# Fitting a nanobody to an eL8-family protein

An isoleucine on one of the target's helices lies against a cluster of mostly aromatic nanobody side chains, near a strand edge and a second hydrophobic patch. The target is a ribosomal protein eL8/eL30/eS12/Gadd45 domain-containing protein from Gemmatimonadota.

Target sequence: MKKVLSLIGLGYRAGNVSIGVERVRDDLRAGRTYCVVVAEDASTRAHDKAVRLAIARGIPVIRGPSAQVLGAELGKPPVMVVGMRDRGLTDGILSLELEAVRR

Starting nanobody (VHH): QVQLVESGGGSVQAGGSLRLSCAASGRTEDTLYYAWFRQAPGKERENVAVIFRISGSTYYAESVKGRFTISRDNAKNTVYLQMNSLKPEDTAVYYCAAYVVYKDSSGRPRFDAYWGQGTQVTVSS

Here is the predicted structure of the unmutated complex.
């Protein structure tokens, strides 16, 4: 989890992270999103609008920490969902997830 | 490579219940989450429910929340969809999907979905 957060933070500083439900949906529809990270306590609205769209489009969904922790990494109030717009960062996140699901 | 076989579909009257099963085999340890989708005639396939394999977290389409329950039996590698208070609008072919991460031969991470063949659910008024 901390390693995934670090990759999100790196992506954010590089301008490669969509923040919040509406931006994530826009980027998913535009084909700019390589994965979605969803807060463990994300609202029903976030799930209906962003997560289910990602699943419908075959875009990986990764469970993140709480919205408060995710927001703190980005220097923001609680964040329910982010989208990663960079393939290399997504590859890093997916490699970490593969390790996690096998343990 | 994950193989999925759905069962439990059939016909019921409105207000009735059905339980769908999705038996998963193959390399199931690389699965991030499972989902149920449905497709009614002339409509796009829609996600109905999701369950994450490790955390057990579940998510539902608003149209089925409170009526449908997704669950998983880890020992049997089987995912279920309990459908209660069925309505004619629930009539569709229901598909199970597994979403997996694996490394290809060059060591690069890949993300794929595997689908079952579907099972028909018909709800008459």
């Amino acid at each position: 989890m901390k390693k995934v957060l670090s990759l999100i933070g790196l992506g954010y500083r590089a301008g490669n992270v969509s923040i919040g439900v509406e931006r994530v949906r826009d980027d998913l529809r535009a084909g700019r999103t390589y994965c979605v990270v969803v807060a463990e306590d994300a609202s029903t609205r976030a799930h209906d609008k962003a997560v289910r769209l990602a699943i419908a489009r075959g875009i990986p969904v990764i469970r993140g920490p709480s919205a408060q922790v995710l927001g703190a990494e980005l220097g923001k109030p609680p964040v329910m969902v982010v989208g990663m717009r960079d393939r290399g960062l997504t590859d890093g996140i997916l490699s970490l997830e593969l390790e996690a699901v096998r343990r | 490579q994950v193989q999925l076989v759905e069962s439990g579909g059939g016909s019921v009257q409105a207000g009735g219940s059905l339980r769908l099963s999705c038996a998963a085999s193959g390399r199931t340890e690389d699965t991030l989450y499972y989902a149920w989708f449905r497709q009614a005639p002339g409509k796009e396939r829609e996600n109905v429910a999701v369950i994450f394999r490790i955390s057990g977290s579940t998510y539902y389409a608003e149209s089925v929340k409170g009526r449908f329950t997704i669950s998983r039996d880890n020992a049997k590698n089987t995912v279920y969809l309990q459908m209660n208070s069925l309505k004619p609008e629930d009539t569709a072919v229901y598909y199970c999907a597994a979403y997996v991460v694996y490394k290809d031969s060059s060591g690069r991470p890949r993300f794929d979905a595997y689908w079952g063949q579907g099972t028909q659910v018909t709800v008459s008024s």

All structures and outcomes here are computed, and none has been checked by experiment. Numbering is sequential along each chain, and CDR1 to CDR3 are the binder's variable loops.

## L32->R + V101->F

What do L32->R in CDR1 and V101->F in CDR3 do? Predicted binding is essentially unchanged, and the starting design stays. The arginine forms a salt bridge with target E97, and the phenylalanine reaches beyond target L94 to P60, I62 and E97. Contacts lost elsewhere, including binder R53's hydrogen bond, may offset these gains.

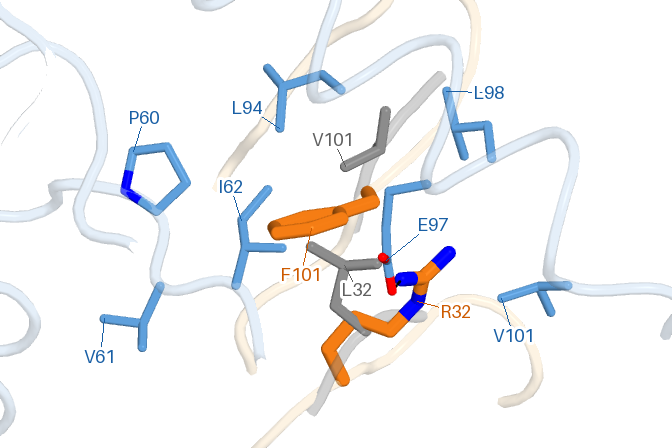
L32->R + V101->F near target P60, I62, L94 and E97, with old side chains gray, new ones orange and target residues blue. Dashes in these pictures mark polar contacts in a single prediction; the text goes by what most predictions agree on, which may be fewer bonds.

## Y33->N + Y99->Q

How do amides fare in place of these CDR1 and CDR3 tyrosines? The candidate ranks far lower and is dropped. Binder Y33 packs against target I55 and V61 and hydrogen-bonds to the V61 backbone, whereas asparagine only grazes I55. Binder Q99 still meets I55, so position 33 seems the likelier cause.

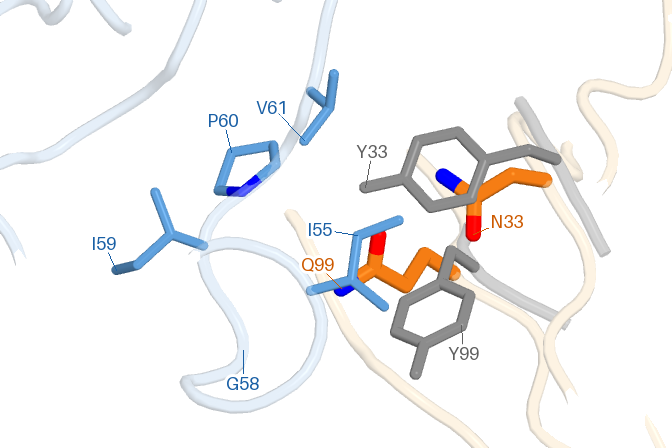
Y33->N + Y99->Q beside target I55 and V61.

## K103->W + R108->Y

What if two basic CDR3 residues become aromatic? Predicted affinity is lower, so neither is kept. Tryptophan retains lysine's contact with target L98 and adds S95, while position 108 still just brushes target D91. Binder D30 slips off L98, but the contacts offer no clear explanation.

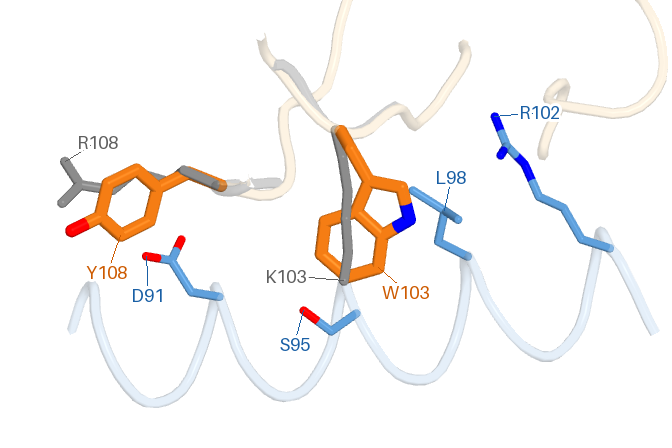
K103->W + R108->Y near target D91, S95 and L98.

## S57->Q + F111->V

Where does S57->Q in CDR2 rank when paired with F111->V in CDR3? Far lower than the starting design, which stays. Glutamine loses serine's hydrogen bond to target R63. Valine keeps the contact with target P60 and adds L94, but binder V101 leaves L94. Either mutation could be responsible.

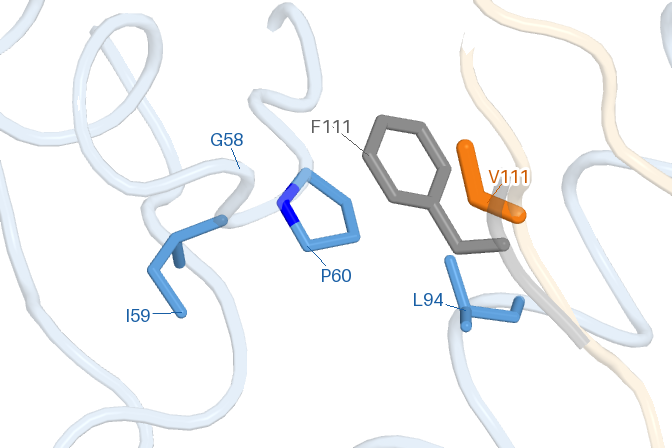
F111->V beside target P60 and L94.

## Y33->L + S57->R

What follows from leucine at binder position 33 and arginine at 57? Predicted binding is reduced, and both are discarded. Leucine still covers target I55 but cannot make tyrosine's hydrogen bond to V61. Arginine abandons target R63 for the backbone of A39, E40 and A42, which apparently fails to compensate.

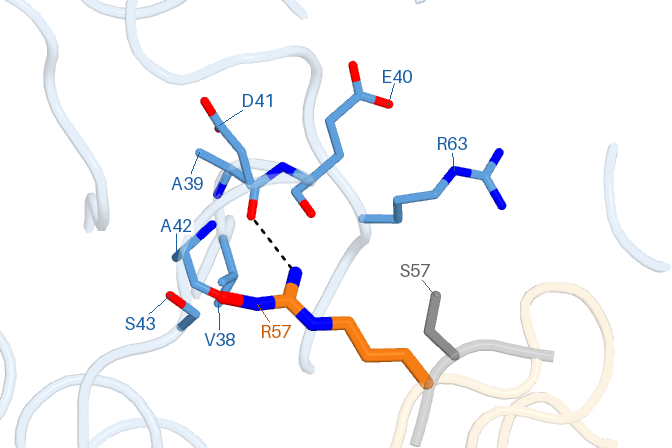
S57->R with target A39, E40, A42 and R63.

## L32->Y + R53->F

How does the binder respond to L32->Y in CDR1 and R53->F in CDR2? It underperforms heavily in silico and is set aside. Tyrosine firms up leucine's faint contacts with target I62, E97 and V101 and hydrogen-bonds to E97. Phenylalanine, however, loses arginine's hydrogen bond to the target V101 backbone and finds no lasting partner. That bond also goes in the neutral first candidate, so its loss is probably not the whole explanation.

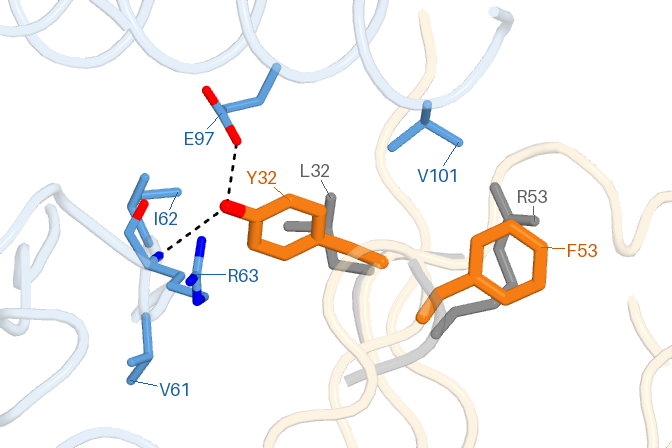
L32->Y + R53->F near target I62, E97 and V101.

## D30->N + F52->W

What comes of D30->N in CDR1 with F52->W in CDR2? Predicted binding is improved, making this the best design so far. Asparagine gives up a salt bridge to target R102 and most contact with L98. Tryptophan lies on target V61 and R63 as phenylalanine does, perhaps covering the strand more fully. Binder E46 gains a salt bridge to target R52, and binder Y59 a hydrogen bond to target D48. Neither mutation can be credited alone.

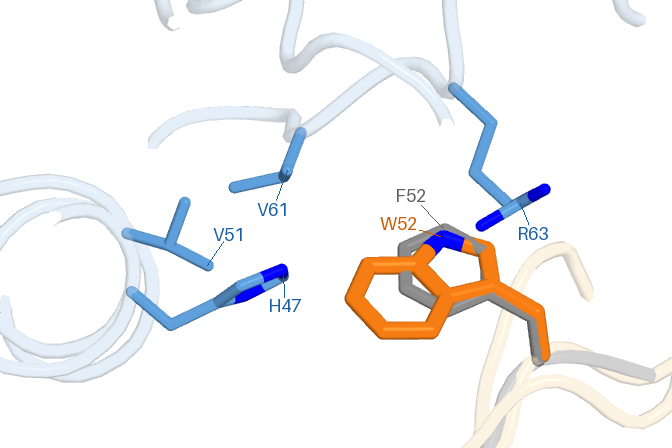
F52->W beside target V61 and R63.

## I54->L + A113->V

Do I54->L in CDR2 and A113->V in CDR3 change the ranking? The candidate ranks higher, and both join the best design so far. Leucine keeps isoleucine's contact with target V101, while valine skims target G58 where alanine has no stable contact. Binder F111 also gains target L94, suggesting a subtly closer hydrophobic fit.

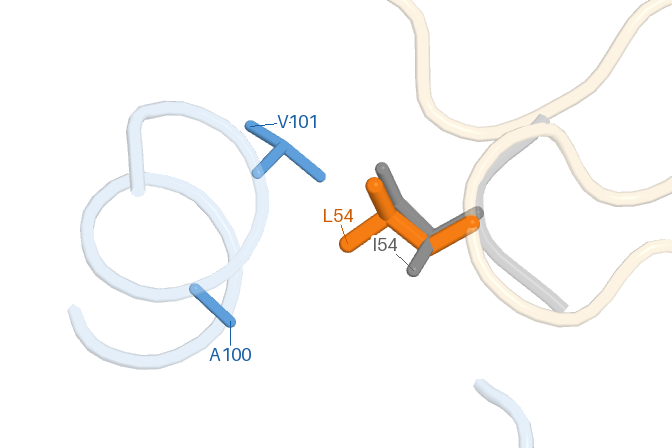
I54->L next to target A100 and V101.

## S57->R + Y99->W

What happens with larger side chains at binder positions 57 and 99? Predicted affinity is much lower, and the pair is dropped. Arginine again trades the bond to target R63 for backbone bonds, here at E40 and A42. Tryptophan still rests on target I55 but loses tyrosine's hydrogen bond to its backbone. One or both original bonds may matter.

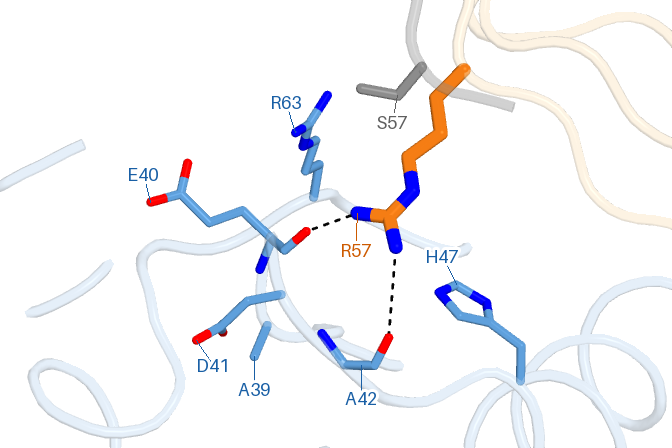
S57->R near target E40, A42 and R63.

## S55->K + Y59->L

How does CDR2 take S55->K + Y59->L? The candidate ranks about level, so the best design so far stands. Lysine stays against target R63 without serine's hydrogen bond. Leucine preserves tyrosine's packing with target H47 and R52 but loses the bond to D48. Both bonds appear dispensable in this combination.

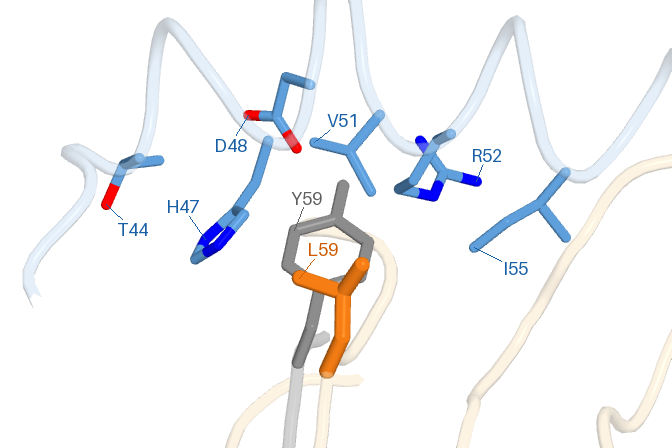
Y59->L beside target H47, D48 and R52.

## N30->Q + K103->D

What do a longer CDR1 amide and a reversed CDR3 charge produce? Predicted binding is about the same, and neither is adopted. Binder N30 hydrogen-bonds to target R102 in the best design so far, and glutamine loses this. Aspartate keeps the contact with target L98 and forms a salt bridge to R102, possibly an even exchange.

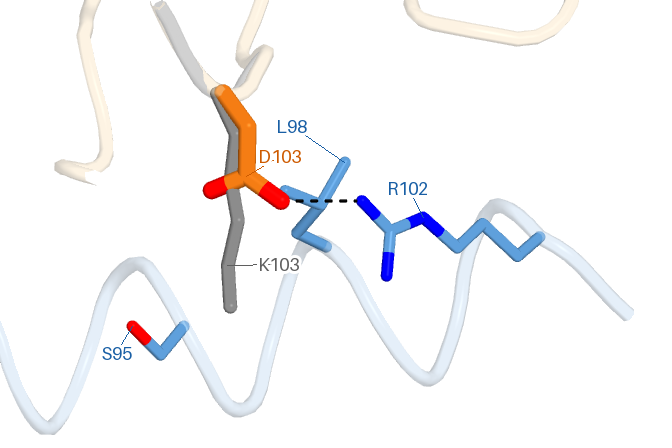
K103->D with target L98 and R102.

## E29->V + F111->V

How do valines fare at these CDR1 and CDR3 positions? The pair underperforms in silico and is left behind. Position 29 hardly reaches the target in either form. Binder V111 still meets target P60 and L94, but binder V101 again loses L94, hinting that the phenyl ring supports neighbouring packing.

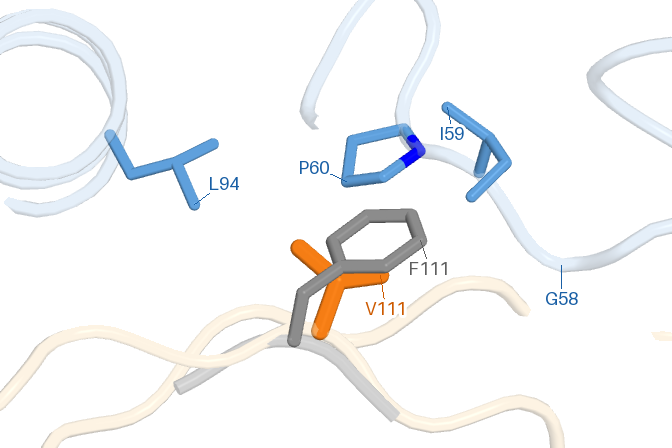
F111->V near target I59, P60 and L94.

## L32->F + Y59->L

What if Y59->L comes with L32->F in CDR1? Predicted affinity is lower, so neither carries forward. Phenylalanine presses on target I62, E97 and V101, which L32 only grazes. Binder L59 keeps target H47 but loses R52 and D48, and binder S57 loses its bond to target R63. Since Y59->L is tolerated alongside S55->K, the ring at 32 may be shifting the binder.

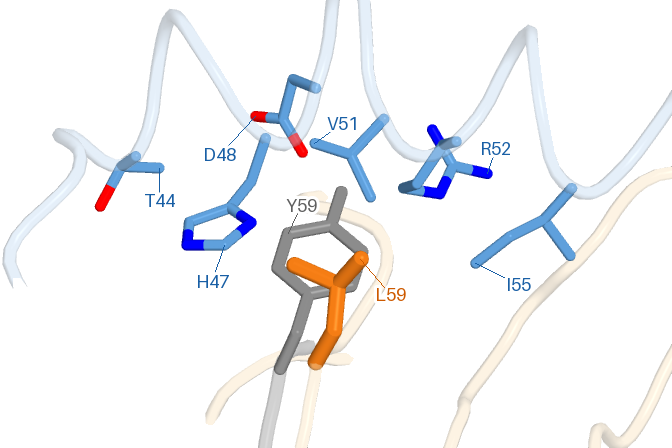
Y59->L among target H47, D48 and R52.

## Y102->R + F111->V

Where do these two CDR3 mutations leave the design? It ranks lower and is not retained. Arginine loses tyrosine's light touch on target L98. Valine keeps target P60 and L94, yet binder V101 parts from L94, as in every F111->V candidate. The pattern implicates the smaller side chain, although it is never tested alone.

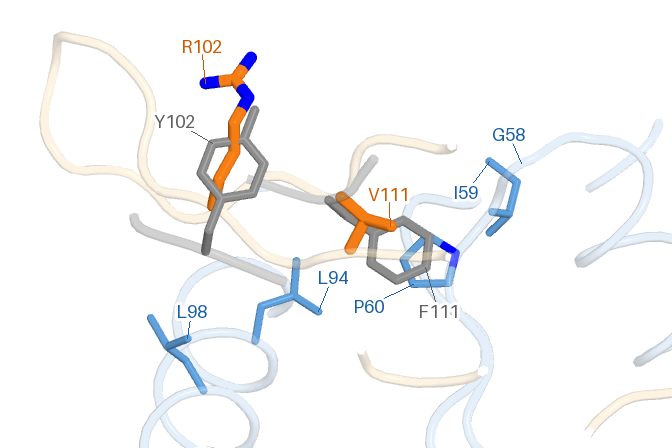
Y102->R + F111->V near target P60, L94 and L98.

## Y33->F + L54->Y

What is the effect of Y33->F in CDR1 with L54->Y in CDR2? Predicted binding is sharply reduced, and both are rejected. Binder Y54 keeps the packing with target V101 and adds a bond to its backbone. Phenylalanine contacts target I55 and V61 but lacks the hydroxyl to bond with the V61 backbone. Every replacement of Y33 loses that bond and accompanies a decline, suggesting that it anchors the binder.

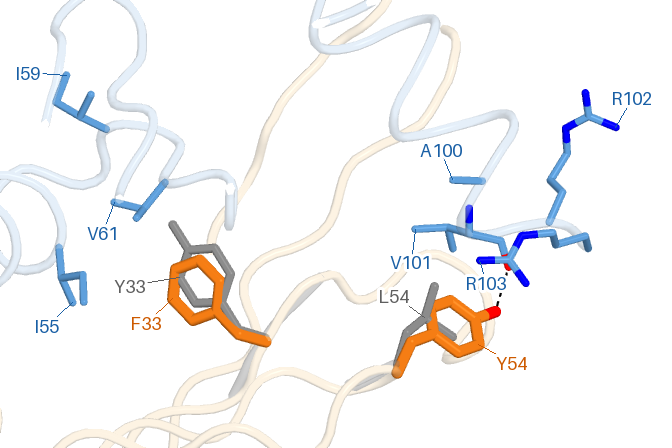
Y33->F + L54->Y with target I55, V61 and V101.

## R53->K + F111->Y

How do conservative swaps in CDR2 and CDR3 compare? They underperform in silico, leaving the best design so far in place. Lysine misses arginine's bond to the target V101 backbone, and binder L54 loses its packing there. Tyrosine keeps target P60 but exchanges L94 for G58 and I59. Both changes may loosen the hold on the C-terminal helix.

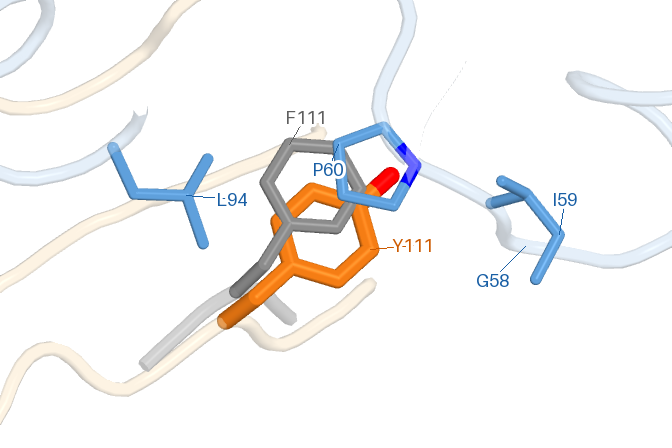
F111->Y beside target G58, I59, P60 and L94.

## N30->W + P109->Y

What do N30->W in CDR1 and P109->Y in CDR3 bring? Predicted affinity is lower, and they are discarded. Tryptophan swaps the hydrogen bond to target R102 for packing against L98. Tyrosine extends proline's contacts with target D91 and L94 to S95 and L98, but binder K103 and F111 lose their contacts on that helix, perhaps through crowding.

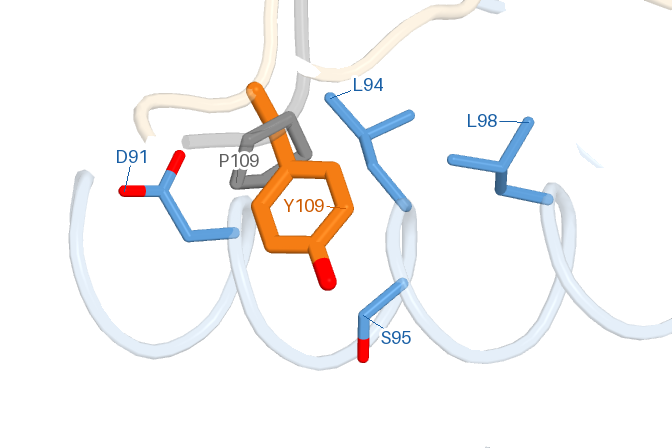
P109->Y along target D91, L94, S95 and L98.

## What this target wants from a binder

The best design overall carries D30->N + F52->W + I54->L + A113->V. It ranks far higher than the start, and its interface is predicted with confidence.

Final sequence: QVQLVESGGGSVQAGGSLRLSCAASGRTENTLYYAWFRQAPGKERENVAVIWRLSGSTYYAESVKGRFTISRDNAKNTVYLQMNSLKPEDTAVYYCAAYVVYKDSSGRPRFDVYWGQGTQVTVSS

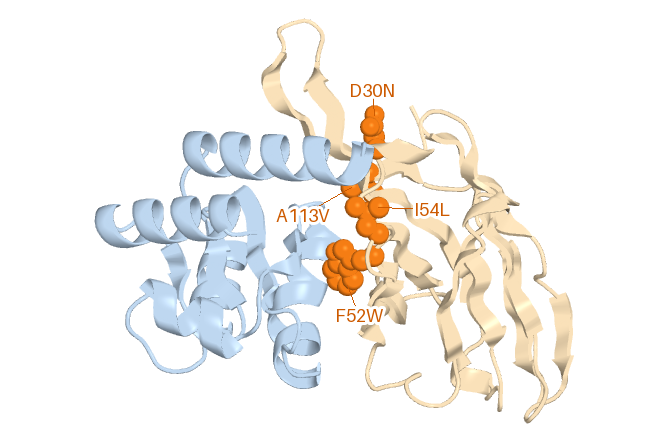
The whole final complex, with the target pale blue, the binder pale orange and side chains that differ from the start as orange spheres.

The predictions favor tyrosines at binder positions 33 and 99, which combine packing with backbone hydrogen bonds at target V61 and I55. Around target R63, they favor binder W52 and a small hydrogen-bonding residue at 57. On the target's C-terminal helix, binder R53 and L54 hold V101 and binder P109 covers D91 and L94, while binder F111 spans target P60 and L94. Binder N30 and V113 belong to the favored pairs but sit at the margins.

Binder positions 30, 55, 59 and 103 tolerate some substitutions. The predictions discourage removing the Y33 hydroxyl, lengthening S57, replacing R53 or F111, and adding aromatic bulk at 32 or 109 merely to gain contacts. Because all the mutations come in pairs, each single-position preference remains an inference.